# Design notes: a nanobody against carboxylesterase 12

A phenylalanine stands out in the surface studied here. It sits in a short target strand, with an arginine two places before it and a leucine directly after it, so greasy and charged chemistry lie side by side. Around the strand are helices carrying leucines, alanines and more arginines, and loops that add a few acids. The target is putative carboxylesterase 12 from Mesangiospermae, possibly one domain of it; carboxylesterases are enzymes that cut ester bonds.

Target sequence: MVCQKKLVDEVSGWLRIFDDGSVDRTWTGPPEVKFMAESVPPHEDFLDGVATRDVVADPNSGLKVRIYLPEKKADSSYDKMPVVIHFHGGGFCISRADWYMYYSTYAKLAASAGAIVVSVYLRLAPEHRLPAPCHDGYAALLWLRSLARGDSHEEWLNSHADFTRVFLIGDSSGGNIVHQVASMAGDAD

The binder is a nanobody of 121 residues, a single domain that usually recognizes its target through three loops, CDR1, CDR2 and CDR3.

Starting binder: EVQLVESGGGTVQPGGSLRLSCEVSGTSISTSVVGWDRQAPGKQRELVATISSDGSTTYADSVKGRFAISRDKDKNTVYLEMNNLKPEDTAVYYCDVFERVSYNMFRLGSWGQGTQVTVSS

The predicted pose of the binder on its target:
């Protein structure tokens, strides 16, 4: 007899949690918004002024980021770009960095601001309860520092990033992560 | 310019203790978050401990109860007391000051050279 699992909780269909601890996130929303939750594959060719790649920043934990690299203009007066670390929303329990809604927004931000965007694939509840996504955010900041130190290497960031201008941004629960990571990393004057 | 000088590393047996020091110049630890990170050979850097400007501390789960971070504002120095050391604590330990420029902006430009801690079995 196959063991039947029972639904014990859900977040409006986006996340279903079963009594054996397993989860289901296969639903991508109602038809009119389904495209917003579709994963966009990385593309290293420049499309609309931006290239993207996924990088495993910490192979042991699996910390993963999506990098958006804007295409430089022919004027080479400014060789290095600020870096924006992005934390996605979804209540700490749904969404992904590679969803179209984030791709469309952060590809535009990268191209229009001339900034490298580093969007973090956050660990999600219930598999990874708080403060796990906050630690992911802090780990991403530490990873960028390791690149700046020369303790590690990432081709796009080491070639193009100005590590003296690093910004944190986030939407919804991602904004909470910005607050938590910034508090872990320093007080503002 | 910000300079950080780590010291106090060395070789100890399992169960032993060490105290690391980080002397900071060019900025005040009273208005900064100061942390200790470590990197073992072949592994990614990991957070060990932080102390914020108000004295609040955080610790990685792997070191809670064994390590204690503290500071001396008069000497602009941060310490990491490491007790009950284990072979898995072997790493280069780095002191860092995250220079927070504004609510959400950082400079990632300066840190020390690190101090080696070796726990031999």
């Amino acid at each position: 007899m196959v063991c039947q699992k029972k639904l014990v909780d859900e977040v409006s269909g986006w996340l279903r949690i079963f009594d054996d601890g397993s989860v289901d996130r296969t639903w991508t929303g109602p038809p009119e918004v389904k495209f917003m939750a579709e994963s966009v594959p990385p593309h290293e060719d420049f499309l609309d002024g931006v290239a993207t790649r996924d990088v495993v920043a910490d192979p042991n934990s699996g910390l993963k980021v999506r990098i958006y690299l804007p295409e430089k203009k022919a004027d080479s007066s400014y060789d290095k770009m600020p870096v924006v670390i992005h934390f996605h929303g979804g209540g700490f329990c749904i969404s992904r960095a590679d969803w179209y809604m984030y791709y469309s927004t952060y590809a535009k931000l990268a191209a229009s601001a001339g900034a490298i965007v580093v969007s973090v694939y956050l660990r999600l509840a219930p598999e990874h309860r708080l403060p796990a996504p906050c630690h992911d955010g802090y780990a991403a900041l530490l990873w960028l520092r390791s690149l700046a130190r020369g303790d590690s290497h990432e081709e796009w960031l080491n070639s193009h990033a100005d590590f003296t201008r690093v910004f944190l941004i986030g939407d919804s629960s991602g904004g909470n992560i910005v607050h938590q990571v910034a508090s872990m990393a320093g007080d503002a004057d | 310019e910000v300079q950080l000088v780590e010291s106090g590393g060395g070789t100890v047996q399992p169960g032993g203790s060490l105290r690391l020091s980080c002397e900071v110049s060019g900025t005040s630890i009273s208005t900064s978050v100061v942390g200790w990170d470590r990197q073992a050979p072949g592994k990614q850097r990991e957070l060990v401990a932080t102390i914020s400007s108000d004295g609040s501390t955080t610790y990685a789960d792997s070191v809670k109860g064994r390590f204690a971070i503290s500071r001396d504002k008069d000497k602009n120095t941060v310490y990491l007391e490491m007790n009950n050391l284990k072979p898995e604590d072997t790493a280069v330990y780095y002191c860092d000051v995250f220079e927070r420029v504004s609510y959400n902006m950082f400079r990632l430009g300066s840190w020390g050279q690190g101090t080696q801690v070796t726990v031999s079995s």

Everything below, structures and outcomes alike, is the output of a structure prediction model, and no experiment has checked it. The model cannot place the starting binder on the target with confidence, so at first the contacts of its residues are unknown. Each candidate is compared with the baseline, the best design so far.

## 1. D54R

Position 54 is in the binder's CDR2. The mutation swaps a short acid for a long base, reversing the charge. What D54 touches in the baseline cannot be said.

The binder with D54R is predicted to perform about as well as the baseline, which stays unchanged. In the model, the binder's R54 forms a salt bridge with the target's D189. Opposite charges suit each other, but one surface salt bridge may add little once the cost of shedding water is paid.

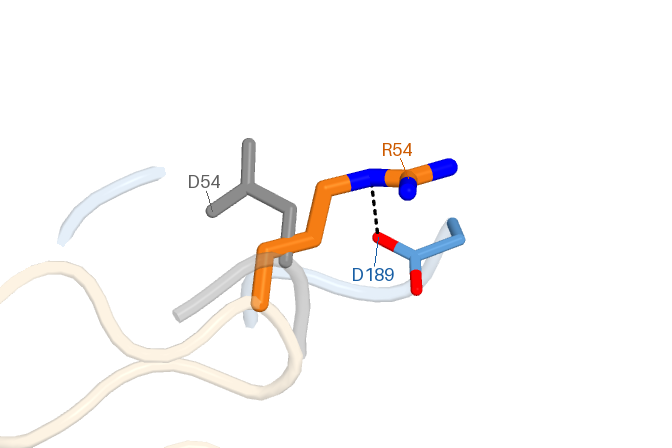
Close-up of D54R, with the old side chain in gray, the new one in orange and the target's D189 in blue. In every panel, a dashed line is a polar contact in that particular model; the text counts only contacts that most of the models share.

## 2. N104R

N104 lies in the middle of CDR3, the binder's longest loop. Here a compact, neutral, polar side chain becomes a long, positively charged one. The contacts of N104 are still unknown.

When you put N104R into the binder, predicted affinity for the target falls, and N104 stays in the baseline. R104 has no reliable placement either, so the contacts do not explain the drop. The added size and charge are possible causes.

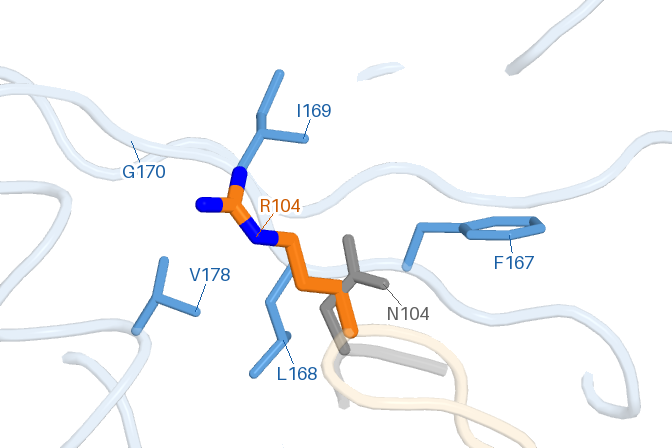
Close-up of N104R, with target residues F167, L168, I169, G170 and V178 drawn.

## 3. Y103H

One place earlier in CDR3, Y103 is a large aromatic residue with a hydroxyl group. Histidine keeps a ring but is smaller and more polar. The baseline gives no trustworthy contact for Y103.

Predicted affinity for the Y103H variant stays about the same, and the baseline keeps its tyrosine. H103 cannot be placed with confidence, so there is no contact to reason from; perhaps a ring of either kind is acceptable here.

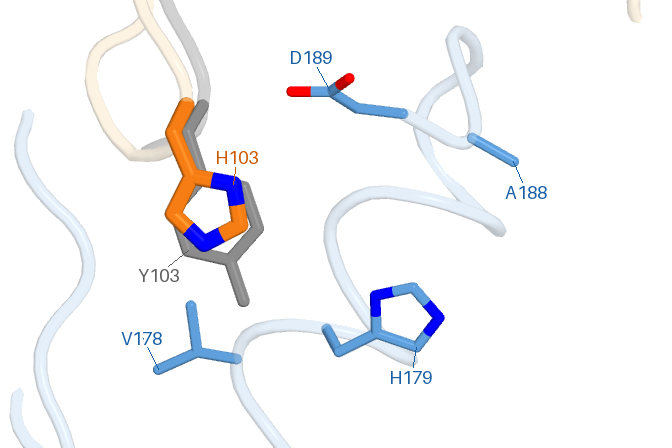
Close-up of Y103H, with target residues V178, H179, A188 and D189 drawn.

## 4. S53Q/F98L/N104E/M105D

This candidate carries four mutations. In CDR2, S53 becomes a longer polar glutamine. In CDR3, F98 trades its ring for leucine, while N104 and M105 both become acids. None of the four old residues has a known contact.

Owing to S53Q/F98L/N104E/M105D, the complex is predicted to weaken, and none of the four is carried forward. The new residues have no dependable placement, and the set cannot be untangled. Two new negative charges side by side in CDR3 may be part of the problem.

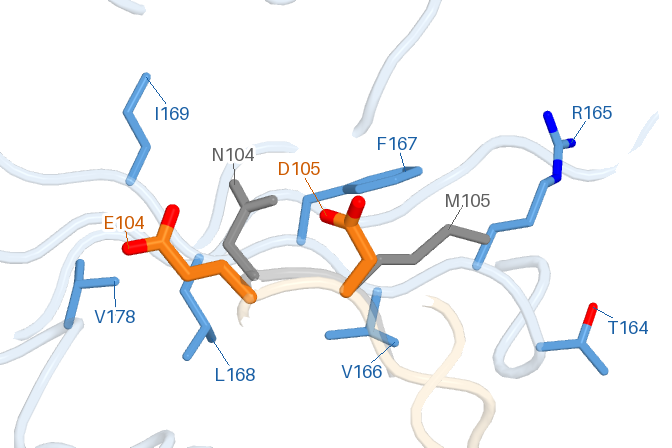
Close-up of N104E and M105D, with target residues T164, R165, V166, F167, L168, I169 and V178 drawn.

## 5. R107F

R107 sits toward the end of CDR3. The mutation replaces a flexible, charged side chain with a rigid, greasy ring. As before, the old residue's contacts are unknown.

Carrying R107F, the binder is expected to attach less firmly, so R107 stays. The pose is again too uncertain to show why. Losing the polar character of this position is one possibility.

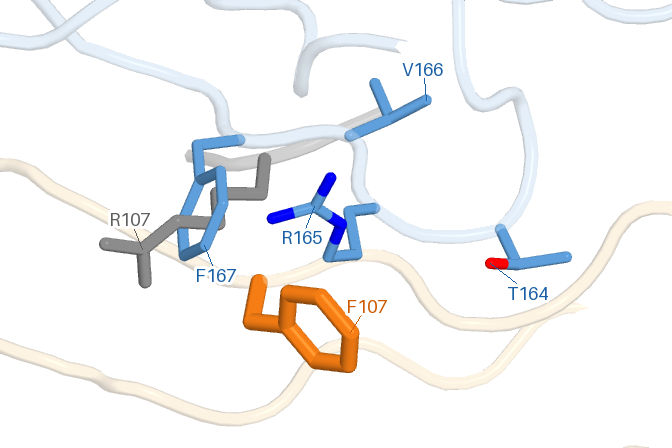
Close-up of R107F, with the old binder laid onto the new pose and target residues T164, R165, V166 and F167 drawn.

## 6. F106N

F106 is the neighboring CDR3 residue, a large hydrophobic ring. Asparagine is small and polar, close to its chemical opposite. No contact can be assigned to F106 yet.

The binder with F106N is predicted to come out about level with the baseline, which keeps F106. With no confident placement before or after, the contacts leave this result unexplained, and it says little about what a well-placed F106 would do.

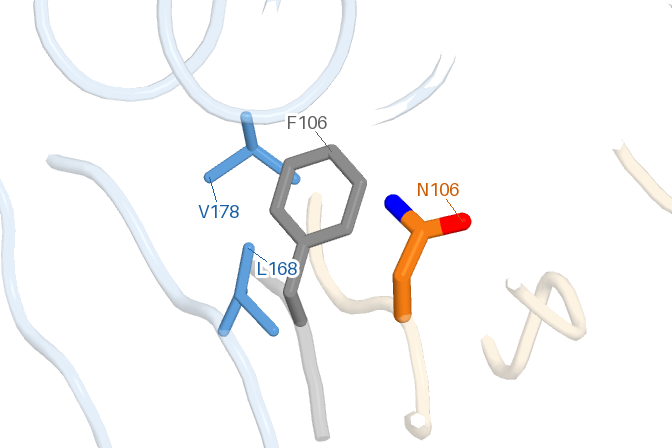
Close-up of F106N, with the old binder laid onto the new pose and target residues L168 and V178 drawn.

## 7. V33I/S53G/D54R/R107H

Four mutations arrive together across three loops. V33 in CDR1 gains one carbon as isoleucine, S53 in CDR2 loses its side chain, D54R returns from the first candidate, and R107 in CDR3 becomes a smaller, aromatic histidine. The old residues have no known contacts.

When you put V33I/S53G/D54R/R107H into the binder, predicted affinity for the target rises. All four become part of the baseline, and these positions now have readable contacts. The binder's I33 rests against the target's Y138 and A185, and G53 grazes A185 and D187. R54 forms a salt bridge with D187 and its side chain hydrogen-bonds to the backbone of S183, while H107 lies against T164. The set seems to suit a surface that mixes greasy and acidic patches, but no single mutation can claim the gain.

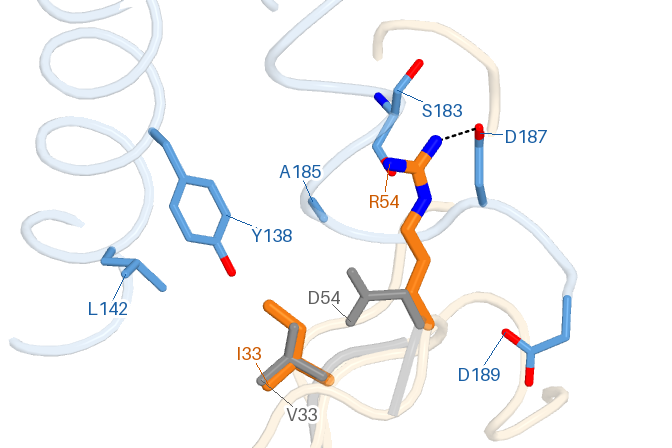
Close-up of V33I and D54R, with the old binder laid onto the new pose and target residues Y138, L142, S183, A185, D187 and D189 drawn.

## 8. I33V/R54D/N104F/H107R

Three of these mutations restore starting residues: I33V, R54D and H107R. They would give up the contacts just described with Y138 and A185, with S183 and D187, and with T164. The fourth, N104F, is new. In the baseline the binder's N104 meets the target's L168 in three ways: a hydrogen bond between backbones, another from its side chain to L168's backbone, and direct packing.

Predicted affinity for the I33V/R54D/N104F/H107R variant goes down by a large margin, and the baseline stands. The confident placement is lost at all four positions. Phenylalanine cannot replace asparagine's side-chain hydrogen bond, which probably hurts, though the three reversals may matter as much.

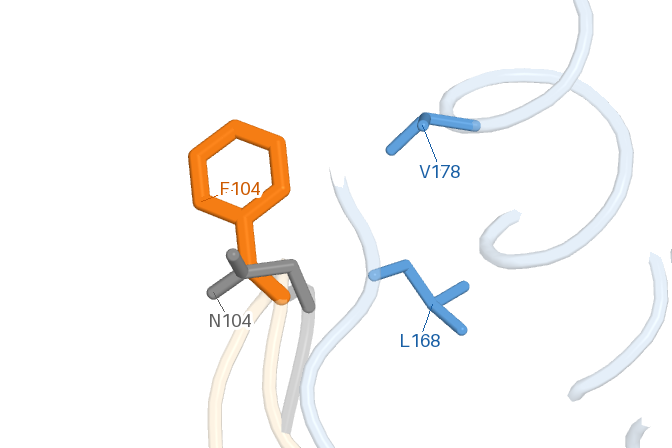
Close-up of N104F, with target residues L168 and V178 drawn.

## 9. M105V

In the baseline, the binder's M105, in CDR3, reaches across the target's R165 and F167. Valine is also hydrophobic, but shorter and stiffer.

Owing to M105V, the complex is predicted to strengthen, and V105 joins the baseline. The new side chain lies against F167 and no longer touches R165. A compact greasy residue may suit the aromatic ring better than a long flexible one that also covers a charged neighbor.

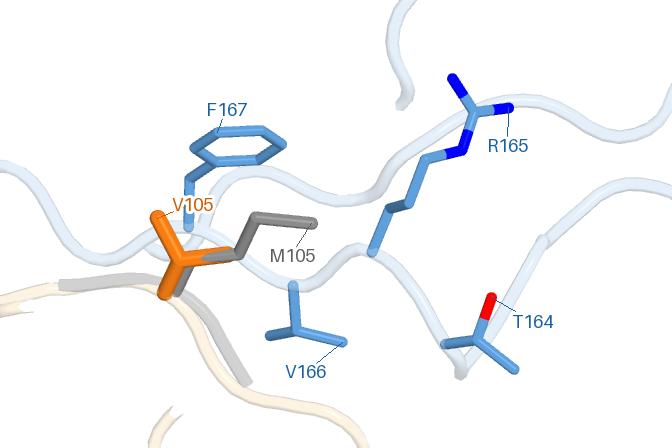
Close-up of M105V, with target residues T164, R165, V166 and F167 drawn.

## 10. S52L

S52 is in CDR2, where its side chain hydrogen-bonds to the backbone of the target's M184. Leucine cannot make that bond, but offers a larger hydrophobic surface.

Carrying S52L, the binder is expected to attach more firmly, and L52 is kept. It now packs against M184. Elsewhere, the binder's F106 gains contact with the target's A182, while G53 loses a backbone hydrogen bond with A185. The likely reason is that two greasy side chains, L52 and M184, pair well.

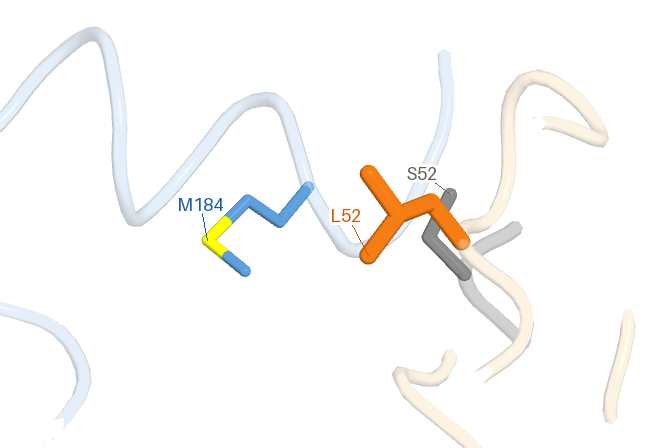
Close-up of S52L, with target residue M184 drawn.

## 11. S32A/L52K/G53S/V105M

Four mutations span the three loops. S32 in CDR1 makes a backbone hydrogen bond with the target's A185, and G53 makes one with M184. L52 lies against M184, and V105 against F167. The candidate changes them to alanine, serine, lysine and methionine respectively.

The binder with S32A/L52K/G53S/V105M is predicted to underperform the baseline by a wide margin, and nothing is carried forward. A32 has no steady contact, K52 turns to D189, S53 only brushes D187, and M105 again spans R165 and F167. Y103 gains V178 and H179, but I33 loses Y138 and M184, and R45 loses R149. Trading a greasy contact at 52 for a charged one may contribute, but the four changes cannot be separated.

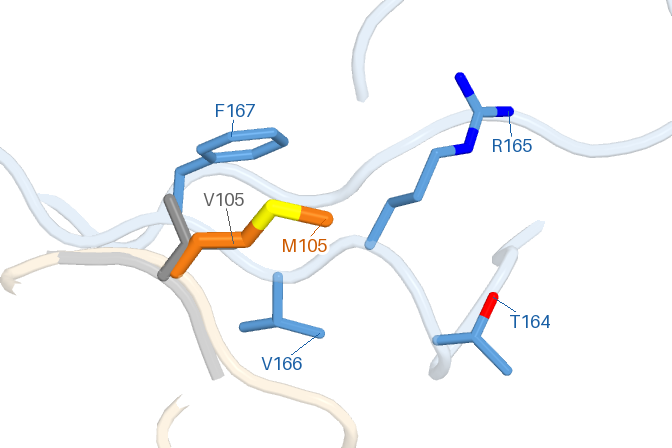
Close-up of V105M, with target residues T164, R165, V166 and F167 drawn.

## 12. T50K

T50, at the start of CDR2, has only a glancing contact with the target's Y138. Lysine is much longer and carries a positive charge.

When you put T50K into the binder, predicted affinity for the target falls sharply, and T50 stays. K50 finds no steady partner. The binder's S32 loses its backbone bond to A185, and I33 loses Y138 and M184, while R54 gains D189 and Y103 gains H179. A long charged side chain probably disturbs its greasy surroundings.

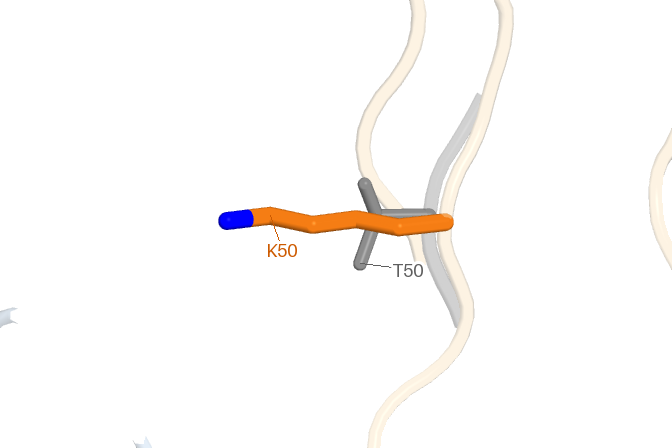
Close-up of T50K, with the old binder laid onto the new pose; no target residue is close enough to be drawn.

## 13. F98I

F98, early in CDR3, lies against the target's L141, L142 and R145. Isoleucine stays hydrophobic but gives up the ring and some reach.

Predicted affinity for the F98I variant goes up, and I98 enters the baseline. Yet the listed contacts shrink: I98 keeps only R145, and the binder's I33 loses Y138. The contacts therefore do not explain the gain; a better fit for the smaller side chain is only a guess.

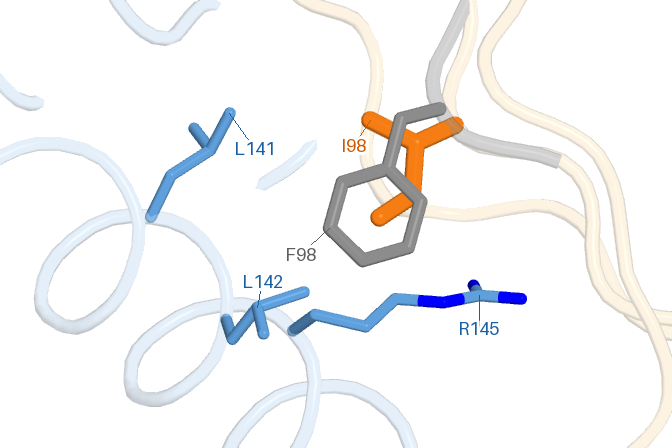
Close-up of F98I, with target residues L141, L142 and R145 drawn.

## 14. G53E

G53, in CDR2, makes a backbone hydrogen bond with the target's M184. Glutamate adds a long, negatively charged side chain where there was none.

Owing to G53E, the complex is predicted to weaken greatly, and G53 stays. E53 has no confident placement. Added bulk, and a negative charge in the neighborhood of the target's D187, are the likely trouble.

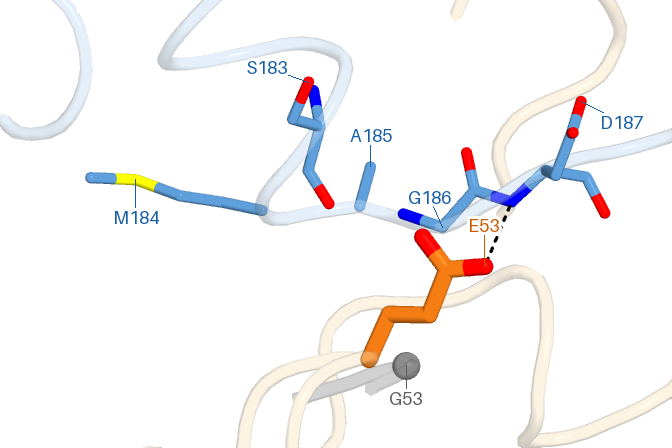
Close-up of G53E, with target residues S183, M184, A185, G186 and D187 drawn.

## 15. R54N

Next door in CDR2, R54 holds a salt bridge with the target's D187. Asparagine is shorter and uncharged, so that bridge must go.

Carrying R54N, the binder is expected to attach with about equal firmness, and the baseline keeps R54. N54 merely skims G186. The salt bridge apparently contributes little overall, as surface charge pairs sometimes do.

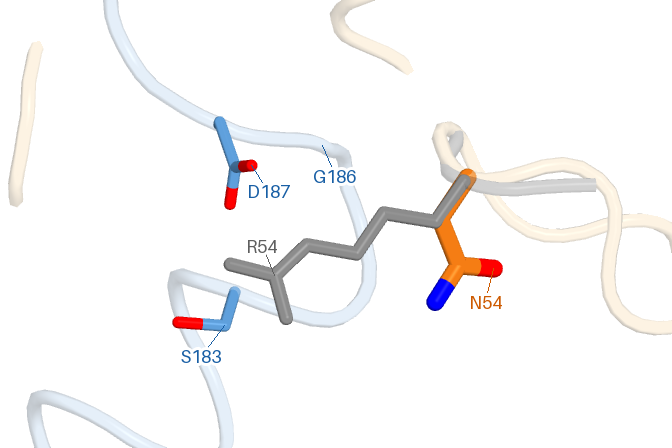
Close-up of R54N, with target residues S183, G186 and D187 drawn.

## 16. I33F/R54S/F106M/S110D

In CDR1, I33 rests against the target's M184 and A185; phenylalanine would be larger. R54S removes the charge facing D187. F106 packs against L141, L168 and A182 and makes a backbone hydrogen bond with V166; methionine would replace its ring. S110, late in CDR3, has no steady contact and becomes an acid.

The binder with I33F/R54S/F106M/S110D is predicted to fall far short of the baseline, which is unchanged. F33 actually touches more of the target: Y138, L141, V181, M184 and A185. S54 and D110 touch nothing steadily, M106 loses L168 but keeps the V166 bond, and G53 loses its bond with M184. The extra bulk at 33 may push CDR2 out of place, though the combination hides which change matters most.

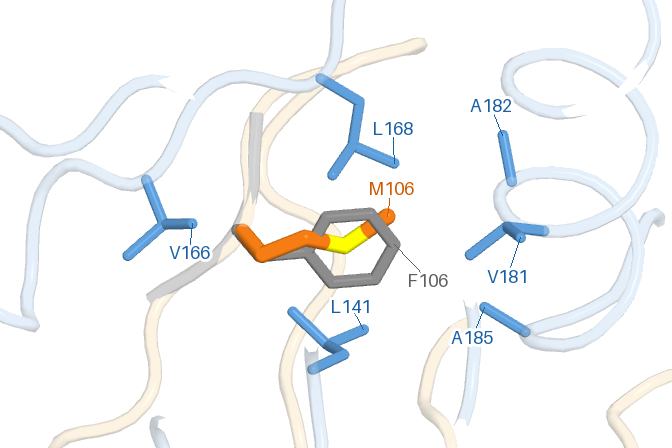
Close-up of F106M, with target residues L141, V166, L168, V181, A182 and A185 drawn.

## The overall best

The best design is the baseline that came out of F98I. It carries V33I, S52L, S53G, D54R, F98I, M105V and R107H, and is predicted to be far better than the start, with a confident interface.

Final binder: EVQLVESGGGTVQPGGSLRLSCEVSGTSISTSIVGWDRQAPGKQRELVATILGRGSTTYADSVKGRFAISRDKDKNTVYLEMNNLKPEDTAVYYCDVIERVSYNVFHLGSWGQGTQVTVSS

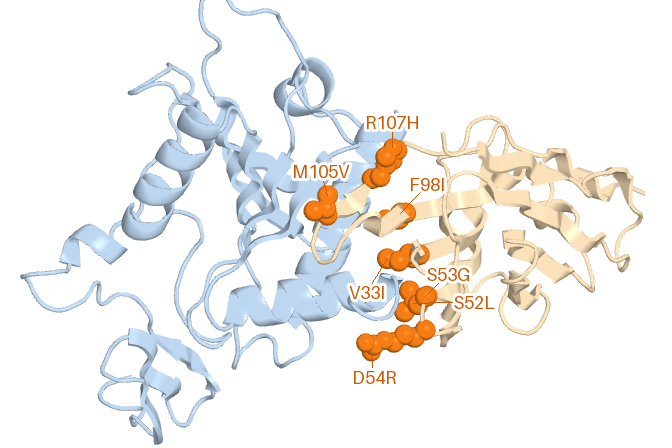
The whole final complex, with the target in pale blue, the binder in pale orange and the side chains that differ from the start as orange spheres.

## What this target wants from a binder

The predictions favor a CDR3 that runs along the target strand from R165 to I169. Position 104 should stay asparagine: arginine alone lowers the prediction, and glutamate and phenylalanine both appear in losing sets. Position 105 favors compact, greasy valine against F167. At 98, isoleucine beats phenylalanine, for reasons the contacts leave open. F106 looks well used in the final pose, but its evidence is mixed, since asparagine made little difference in the unplaced start and methionine failed only in company. Histidine at 107 belongs to a winning set, while phenylalanine there did worse.

In CDR2, the predictions favor leucine at 52 against M184 and glycine at 53, where glutamate is strongly disfavored. Position 50 should not become lysine. Position 54 is tolerant when changed alone, so its salt bridge is optional. In CDR1, isoleucine at 33 is the best supported choice, though every test of it came in a group.

Other binder residues look important but were never varied: D96, which pairs with the target's R145 and R149; R100, which hydrogen-bonds to the backbone of A182, G186 and D187; and L108, which sits among L141, L144 and F163. Keeping them is the cautious choice. Overall, the predictions favor small or medium greasy side chains against M184 and F167, and warn against bulk or charge where the binder's loops lie close to the target.